# Antibody replacements against a cyclic nucleotide-binding domain-containing protein

Target, a cyclic nucleotide-binding domain-containing protein from Rhodobacterales: MAREQEPITVQKGQWIELTNSDVSILTFQVLEGEVEILRSAVQPAGAEKRGWLYGAGEGERAVALDEIAATGGARVWALGMSFPDAIVLVDHA

Starting antibody Fv, numbered sequentially along each chain: VH: EVQLVESGGGLVQPGGSLRLSCVASGFTFSDYDMNWVRQAPGKGLEWLSYIMDNGSIIYYADSVKGRFTISRDNAKNSMYLQMNSLRAEDTAVYYCVRVSQDYDSPSGAYYFDSWGQGTLVTVSS VL: DIVMTQSPLSLPVTPGEPASISCRSSQSQRPYREIKPDWYLQKPGQSPQLLIYLTSKRFSGVPDRFSGSGSGTDFTLKISRVEAEDVGVYYCMQRDYPLTFGQGTRLEIK

Predicted complex (target, then binder):
Amino acid sequence: MAREQEPITVQKGQWIELTNSDVSILTFQVLEGEVEILRSAVQPAGAEKRGWLYGAGEGERAVALDEIAATGGARVWALGMSFPDAIVLVDHA
Amino acid sequence: EVQLVESGGGLVQPGGSLRLSCVASGFTFSDYDMNWVRQAPGKGLEWLSYIMDNGSIIYYADSVKGRFTISRDNAKNSMYLQMNSLRAEDTAVYYCVRVSQDYDSPSGAYYFDSWGQGTLVTVSS
Amino acid sequence: DIVMTQSPLSLPVTPGEPASISCRSSQSQRPYREIKPDWYLQKPGQSPQLLIYLTSKRFSGVPDRFSGSGSGTDFTLKISRVEAEDVGVYYCMQRDYPLTFGQGTRLEIK
């Protein structure tokens, strides 16, 4: 299957997975709004999980997951922090 | 007119508890994230806690985690800070702070545009 | 946690003259994104008020004699001509949780 860049809508207050498989690196860009980016093997639970804040025009190119967090598995999630919904472009490896 | 009014401060002994309230008016409270920030006498500002507009996401500073609990009641236009196990270093003016967003910018930038007048908490034997 | 360090901590200024306040962030905490601090003024006896957000954007109603600039770890708030109502304590703040403020710069009329 050919790789696609696909915009992901991230609703405020919702954790949405950016990855679709285990990865060692990730490329993403926030197109609209703000999100928190968190390395987690599973969907983050609980009200007190927090990640790194990224706003429109910000992102990472080929960031290693251990630069996001020292541990936490091989998946990456975004928490919507803005209204209207944030939009994140992701390069799925 | 946007107004944030804190109450519930007072004198308390170490180990005691207080509950602070913040009553909002002049805007749709349920559309806004909120923070608590404190300022010890003669000192700078310290962020304490964040709560998302629907209450689903809550953050605490390490200095208060486990002792303080933020909550909100959108039907009453109110935010609360339950403070347990109070210490002398918790002596401060406590501010209720509204988070606004620049909706005309694609960045969705947040900023703290409205602060209450503060309520004083004194923790002393 | 990102540490925000302000200088000077005390700034006496003659009215009509410029003032400049520096804010520096710890570098080890944010290698992969820009820090874009806000600036707040707390006038005597008042709550803090927003002046500048995202490094350089003036908040609504803030006079254009206030300007913010900087990049990397070094940020500056400038007042082109200090007026009496500018007296107070200025704080820079970084926006990643946990939010952190500089220790404040007290501006006084000399």

All structures and binding effects described here are predicted by computation, and none is measured in a laboratory.

1. What does heavy A109K, in CDR-H3, do to the starting design? Predicted affinity increases. Alanine only grazes target Glu34, whereas lysine rests against it, hydrogen-bonds to it through the backbone and forms a salt bridge with target Glu58. A long, positive side chain plausibly suits this acidic patch, although a few contacts elsewhere are lost. This design becomes the reference for the next comparison.

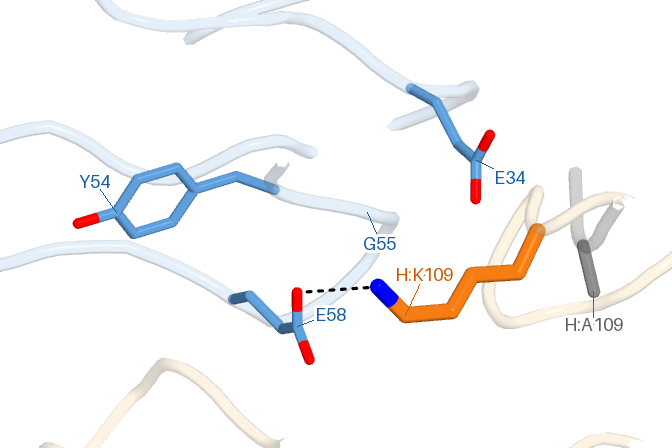
Heavy A109K near target Glu34 and Glu58, with the old side chain gray, the new one orange and target residues blue. In every panel, a dashed line is a polar contact in that particular model; the description keeps to bonds found in a majority of the models.

2. How does heavy P106Q, in the same loop, compare with the reference? Computed binding is essentially unchanged. Proline and glutamine each just brush target Ala56, so the flexible amide apparently finds no useful partner. Proline stays.

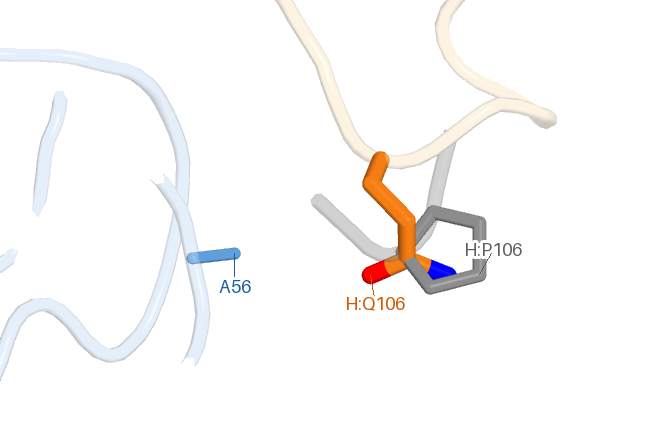
Heavy P106Q beside target Ala56.

3. What happens when heavy D33E lengthens an acidic side chain in CDR-H1? The design is predicted to bind more weakly. Glutamate keeps aspartate's salt bridge with target Lys12 and also lies against that lysine, but the bridge from heavy Lys109 to target Glu58 disappears. The extra length may shift how the antibody sits, and Asp33 is retained.

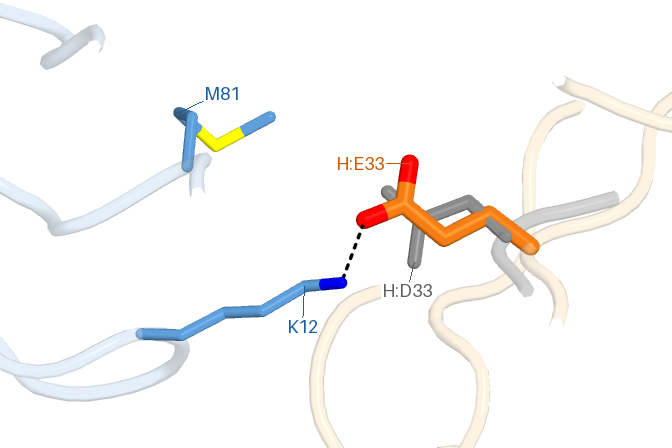
Heavy D33E with target Lys12 and Met81.

4. What comes of heavy Y103R, in CDR-H3? Predicted affinity holds about level. Tyrosine lies against target Phe83 and Pro84, while arginine touches only Phe83. Its long chain may stand in for part of the ring, and the reference is unchanged.

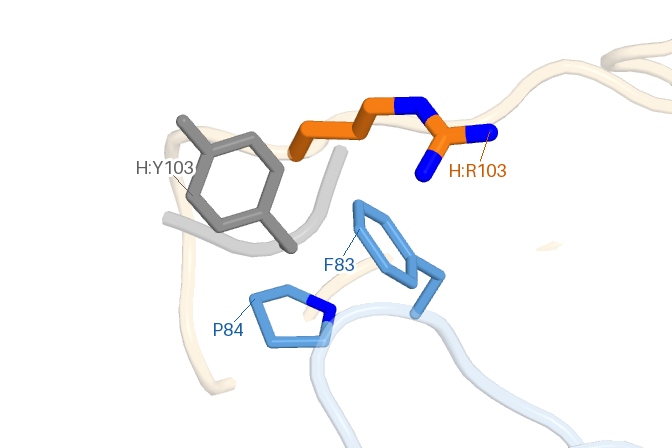
Heavy Y103R with target Phe83 and Pro84.

5. Does heavy I58N, in CDR-H2, change anything? Computed binding stays much the same. Isoleucine skims target Ala47 and Glu48, and with asparagine a hydrogen bond links this position's backbone to that of Ala47. Meanwhile, heavy Tyr60 loses its bond to target Arg50, perhaps offsetting the gain. Isoleucine remains.

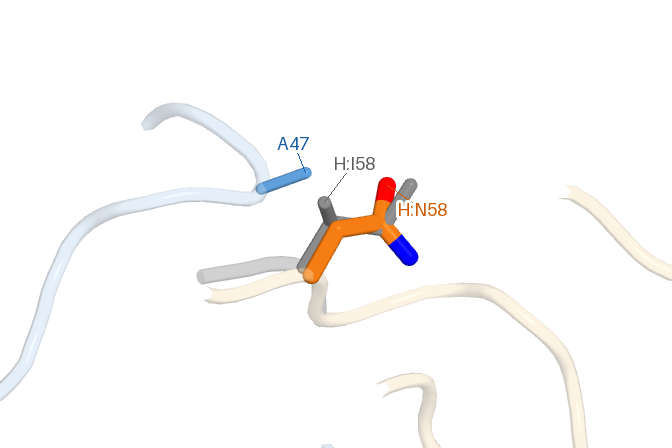
Heavy I58N beside target Ala47.

6. What is the effect of heavy M52K, also in CDR-H2? Predicted affinity decreases sharply. Methionine nestles against target Lys12, Gly13 and Met81, but with lysine no reliable binding arrangement emerges. A likely cause is that a positive charge next to Lys12 displaces a snug nonpolar contact. Met52 is kept.

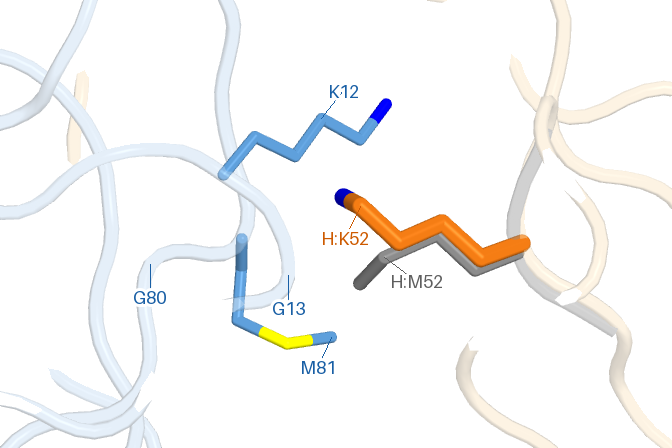
Heavy M52K laid onto the earlier design's pose, with target Lys12, Gly13, Gly80 and Met81.

7. How does the antibody respond to heavy D33A? It is predicted to bind far more weakly. Alanine cannot make aspartate's salt bridge with target Lys12, and the complex can no longer be modelled with confidence. Taken with design 3, this suggests that both the charge and the short reach of Asp33 matter, and it stays.

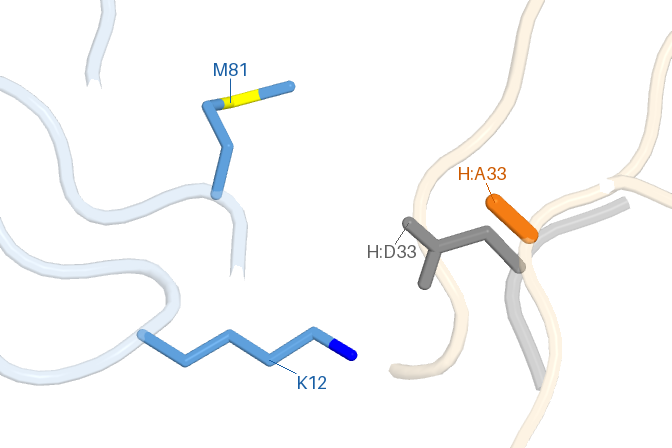
Heavy D33A with target Lys12 and Met81.

8. What does an added methyl group do in heavy S107T, in CDR-H3? Computed binding hardly moves. Serine and threonine make the same main-chain hydrogen bond with target Ala56, which probably explains why the side chain matters little. Serine is retained.

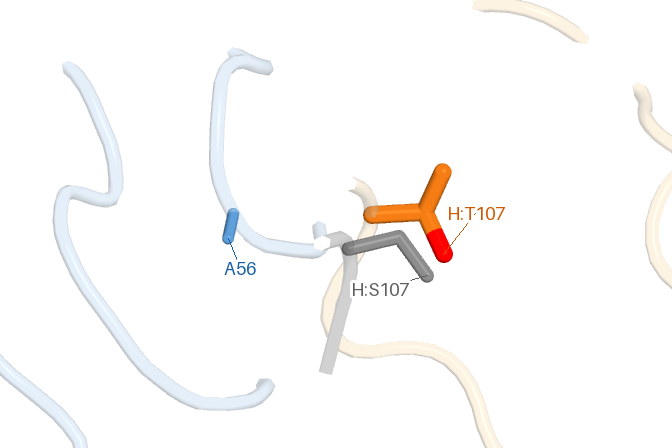
Heavy S107T beside target Ala56.

9. What follows from moving a side-chain branch with heavy I57L, in CDR-H2? Predicted affinity decreases. Isoleucine sits against target Leu79, and leucine touches Ala47 and Met81 as well. The added contacts do not explain the loss, though isoleucine's branch close to the backbone may hold the loop in a better shape. Ile57 stays.

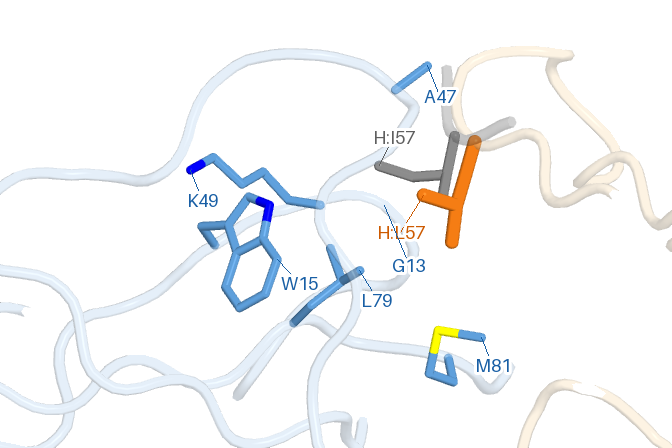
Heavy I57L with target Ala47, Leu79 and Met81.

10. How do light D96N and Y97N fare together in CDR-L3? The design is predicted to bind more tightly. Asp96 only skirts target Trp52 and Leu53, whereas Asn96 settles against Trp52. Tyr97 has glancing contact with target Glu36, Arg50 and Met81, whereas Asn97 lies against Arg50 and hydrogen-bonds to its backbone. Small neutral amides may fit this stretch more closely, but neither replacement can be credited alone. Both enter the reference.

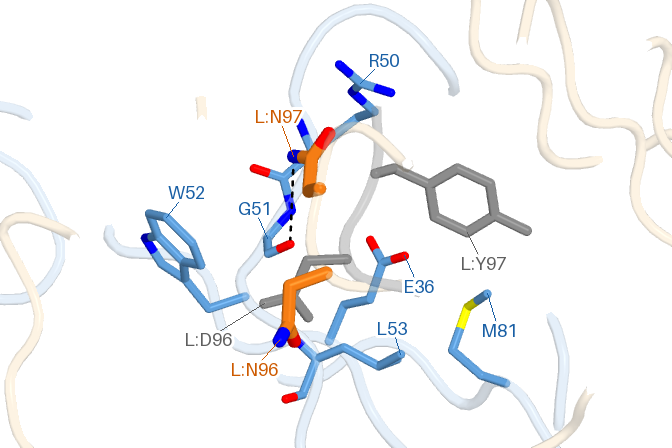
Light D96N and Y97N with target Arg50, Gly51, Trp52 and Leu53.

11. What happens when heavy D53N removes a charge from CDR-H2? Predicted affinity is about the same. Aspartate's salt bridge with target Lys12 gives way to a faint touch from asparagine. Heavy Asp33 appears to be the more important partner for that lysine. The reference keeps Asp53.

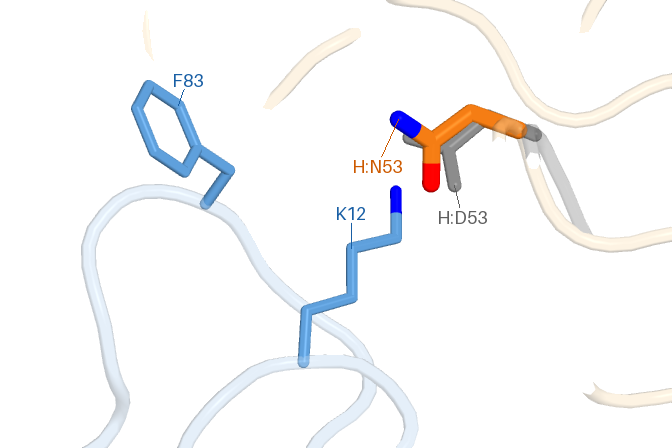
Heavy D53N with target Lys12 and Phe83.

12. What does a larger ring bring in heavy Y110W, in CDR-H3? Computed binding goes down. Tyrosine rests on target Met81 and Ser82, while tryptophan makes only marginal contact with target Glu34 and Met81. The double ring seems too bulky to settle in the same place, and Tyr110 remains.

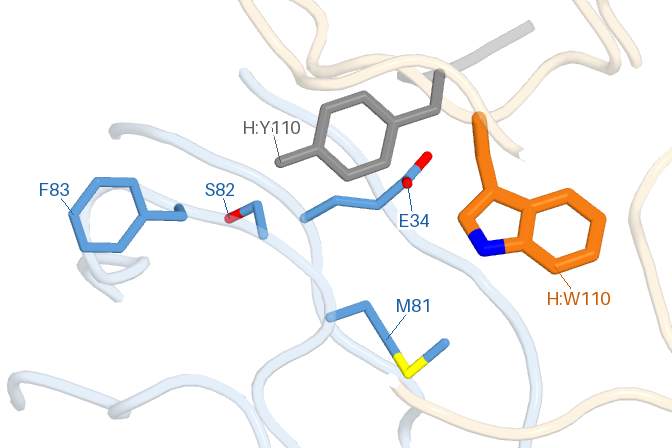
Heavy Y110W with target Glu34, Met81 and Ser82.

13. How does heavy S107T behave now that the reference carries both light-chain asparagines? Again, computed binding is little changed. This time threonine loses the main-chain bond that serine makes with target Ala56 and has no persistent target contact. That bond therefore seems to contribute little. Serine stays.

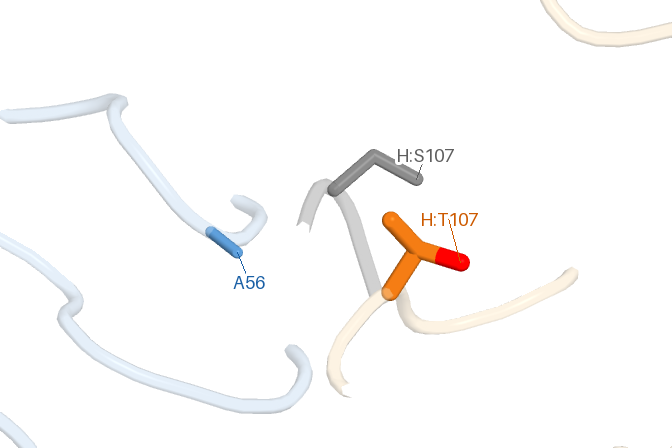
Heavy S107T near target Ala56.

14. What is the result of removing a hydroxyl with heavy Y50F, in CDR-H2? The design is predicted to bind about as tightly as the reference. Both rings only graze target Met81, so the hydroxyl appears to have little role at the interface. Tyrosine is kept.

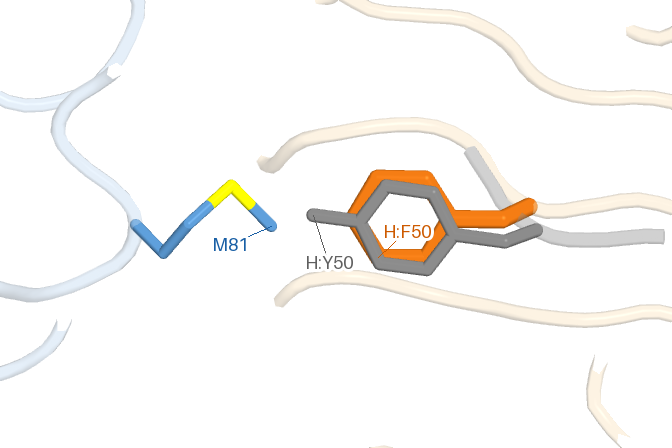
Heavy Y50F beside target Met81.

15. What does light P98E do in CDR-L3? Predicted affinity increases. Like proline, glutamate has only slight contact with target Arg50, and it forms no salt bridge. Its neighbors adjust, however: light Asn96 gains a main-chain hydrogen bond with target Leu53, and light Asn97 shifts its packing from target Arg50 to Trp52. Removing proline's constraint may let the loop fit better, and a negative charge may suit the nearby arginine. Glu98 joins the reference.

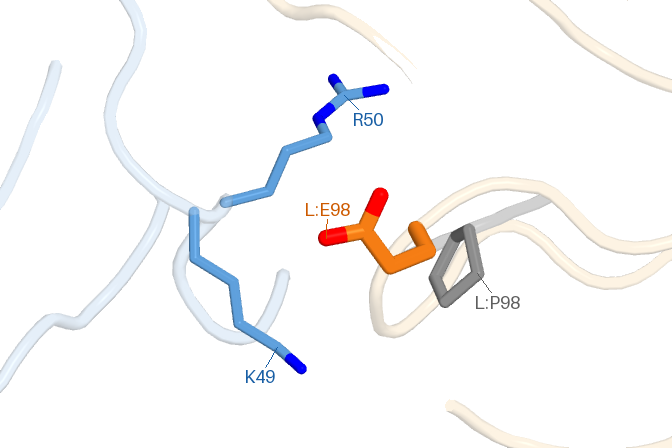
Light P98E with target Lys49 and Arg50.

16. What comes of pairing heavy K109P with light N97R? Computed binding goes down. Heavy Lys109 has no lasting target contact in this reference, and proline merely brushes target Glu34. Light Arg97 still touches target Trp52, but asparagine's hydrogen bonds to the backbone of target Arg50 and Gly51 give way to a bond with Arg50 alone. Light Asn96 also changes how it bonds to target Leu53. A stiffer CDR-H3 or a bulky positive residue near Arg50 could be responsible, and this pairing cannot separate them. Neither is adopted.

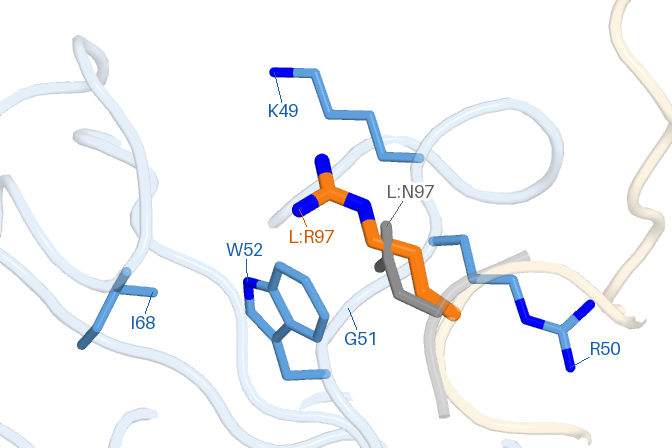
Light N97R with target Arg50, Gly51 and Trp52.

17. How does heavy I57M fare alongside light E98P, which restores the proline? Predicted affinity decreases steeply. Methionine touches target Leu79, as isoleucine does, and proline presses against target Arg50, which glutamate only grazes. Light Asn96 loses its main-chain pairing with target Leu53, though it bonds to that backbone in another way, and light Asn97 loses its bond to target Gly51. This fits a less favorable CDR-L3 shape, but either replacement may contribute. The reference stands.

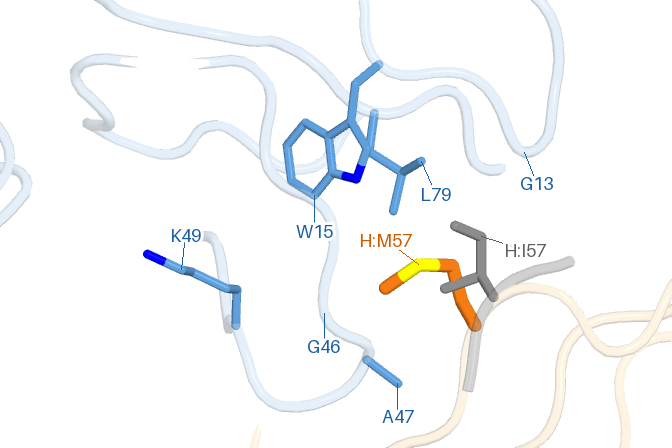
Heavy I57M with target Trp15 and Leu79.

18. What does heavy I57M do by itself? The design is predicted to bind more weakly. Methionine keeps the contact with target Leu79 and adds one with target Trp15. As with leucine, touching more of the target does not help, which points to a preference for isoleucine's compact shape. The loss is smaller than in design 17, suggesting that restoring light Pro98 carries its own cost. Ile57 is retained.

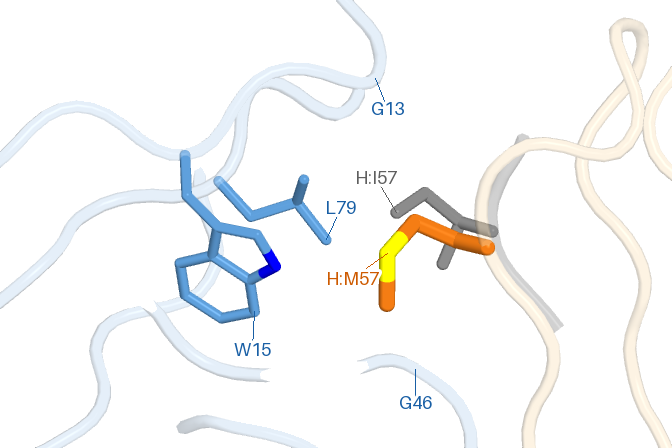
Heavy I57M alone, with target Trp15 and Leu79.

The best overall is design 15, which carries heavy A109K and light D96N, Y97N and P98E. It is predicted to bind far more tightly than the starting design, though confidence in its modelled interface is moderate.

Final sequence: VH: EVQLVESGGGLVQPGGSLRLSCVASGFTFSDYDMNWVRQAPGKGLEWLSYIMDNGSIIYYADSVKGRFTISRDNAKNSMYLQMNSLRAEDTAVYYCVRVSQDYDSPSGKYYFDSWGQGTLVTVSS VL: DIVMTQSPLSLPVTPGEPASISCRSSQSQRPYREIKPDWYLQKPGQSPQLLIYLTSKRFSGVPDRFSGSGSGTDFTLKISRVEAEDVGVYYCMQRNNELTFGQGTRLEIK

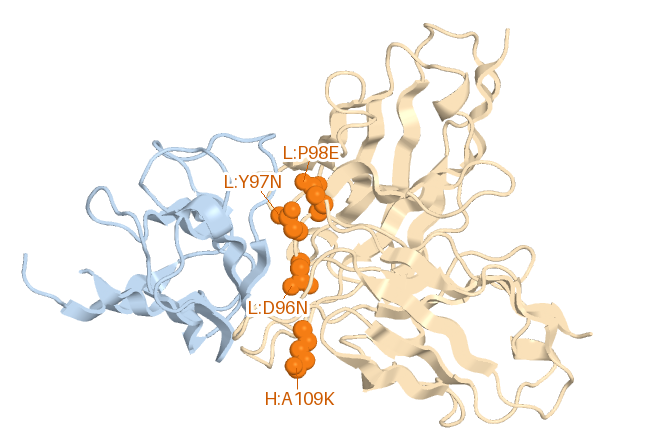
The final complex, with the target pale blue, the antibody pale orange and side chains that differ from the start as orange spheres.

Against this target, the predictions favor a short acid at heavy 33 to pair with target Lys12, and an uncharged methionine at heavy 52 against target Lys12, Gly13 and Met81. They also favor isoleucine at heavy 57 on target Leu79, and tyrosine at heavy 110 beside target Glu34 and Ser82. Lysine is preferred to alanine at heavy 109, although its salt bridge does not persist in the final model.

On the light chain, the predictions favor asparagines at 96 and 97, taken as a pair, along target Arg50 to Leu53, followed by glutamate at 98. The final model also has heavy Tyr59 hydrogen-bonding to target Glu36 and light Arg30 forming salt bridges with target Glu60 and Glu67, though neither position is tested. Heavy 50, 53, 58, 103, 106 and 107 tolerate the replacements tried.

The predictions argue against removing or lengthening the acid at heavy 33, placing lysine at heavy 52, using leucine or methionine at heavy 57, and enlarging the ring at heavy 110. They also disfavor returning to proline at light 98, or combining proline at heavy 109 with arginine at light 97.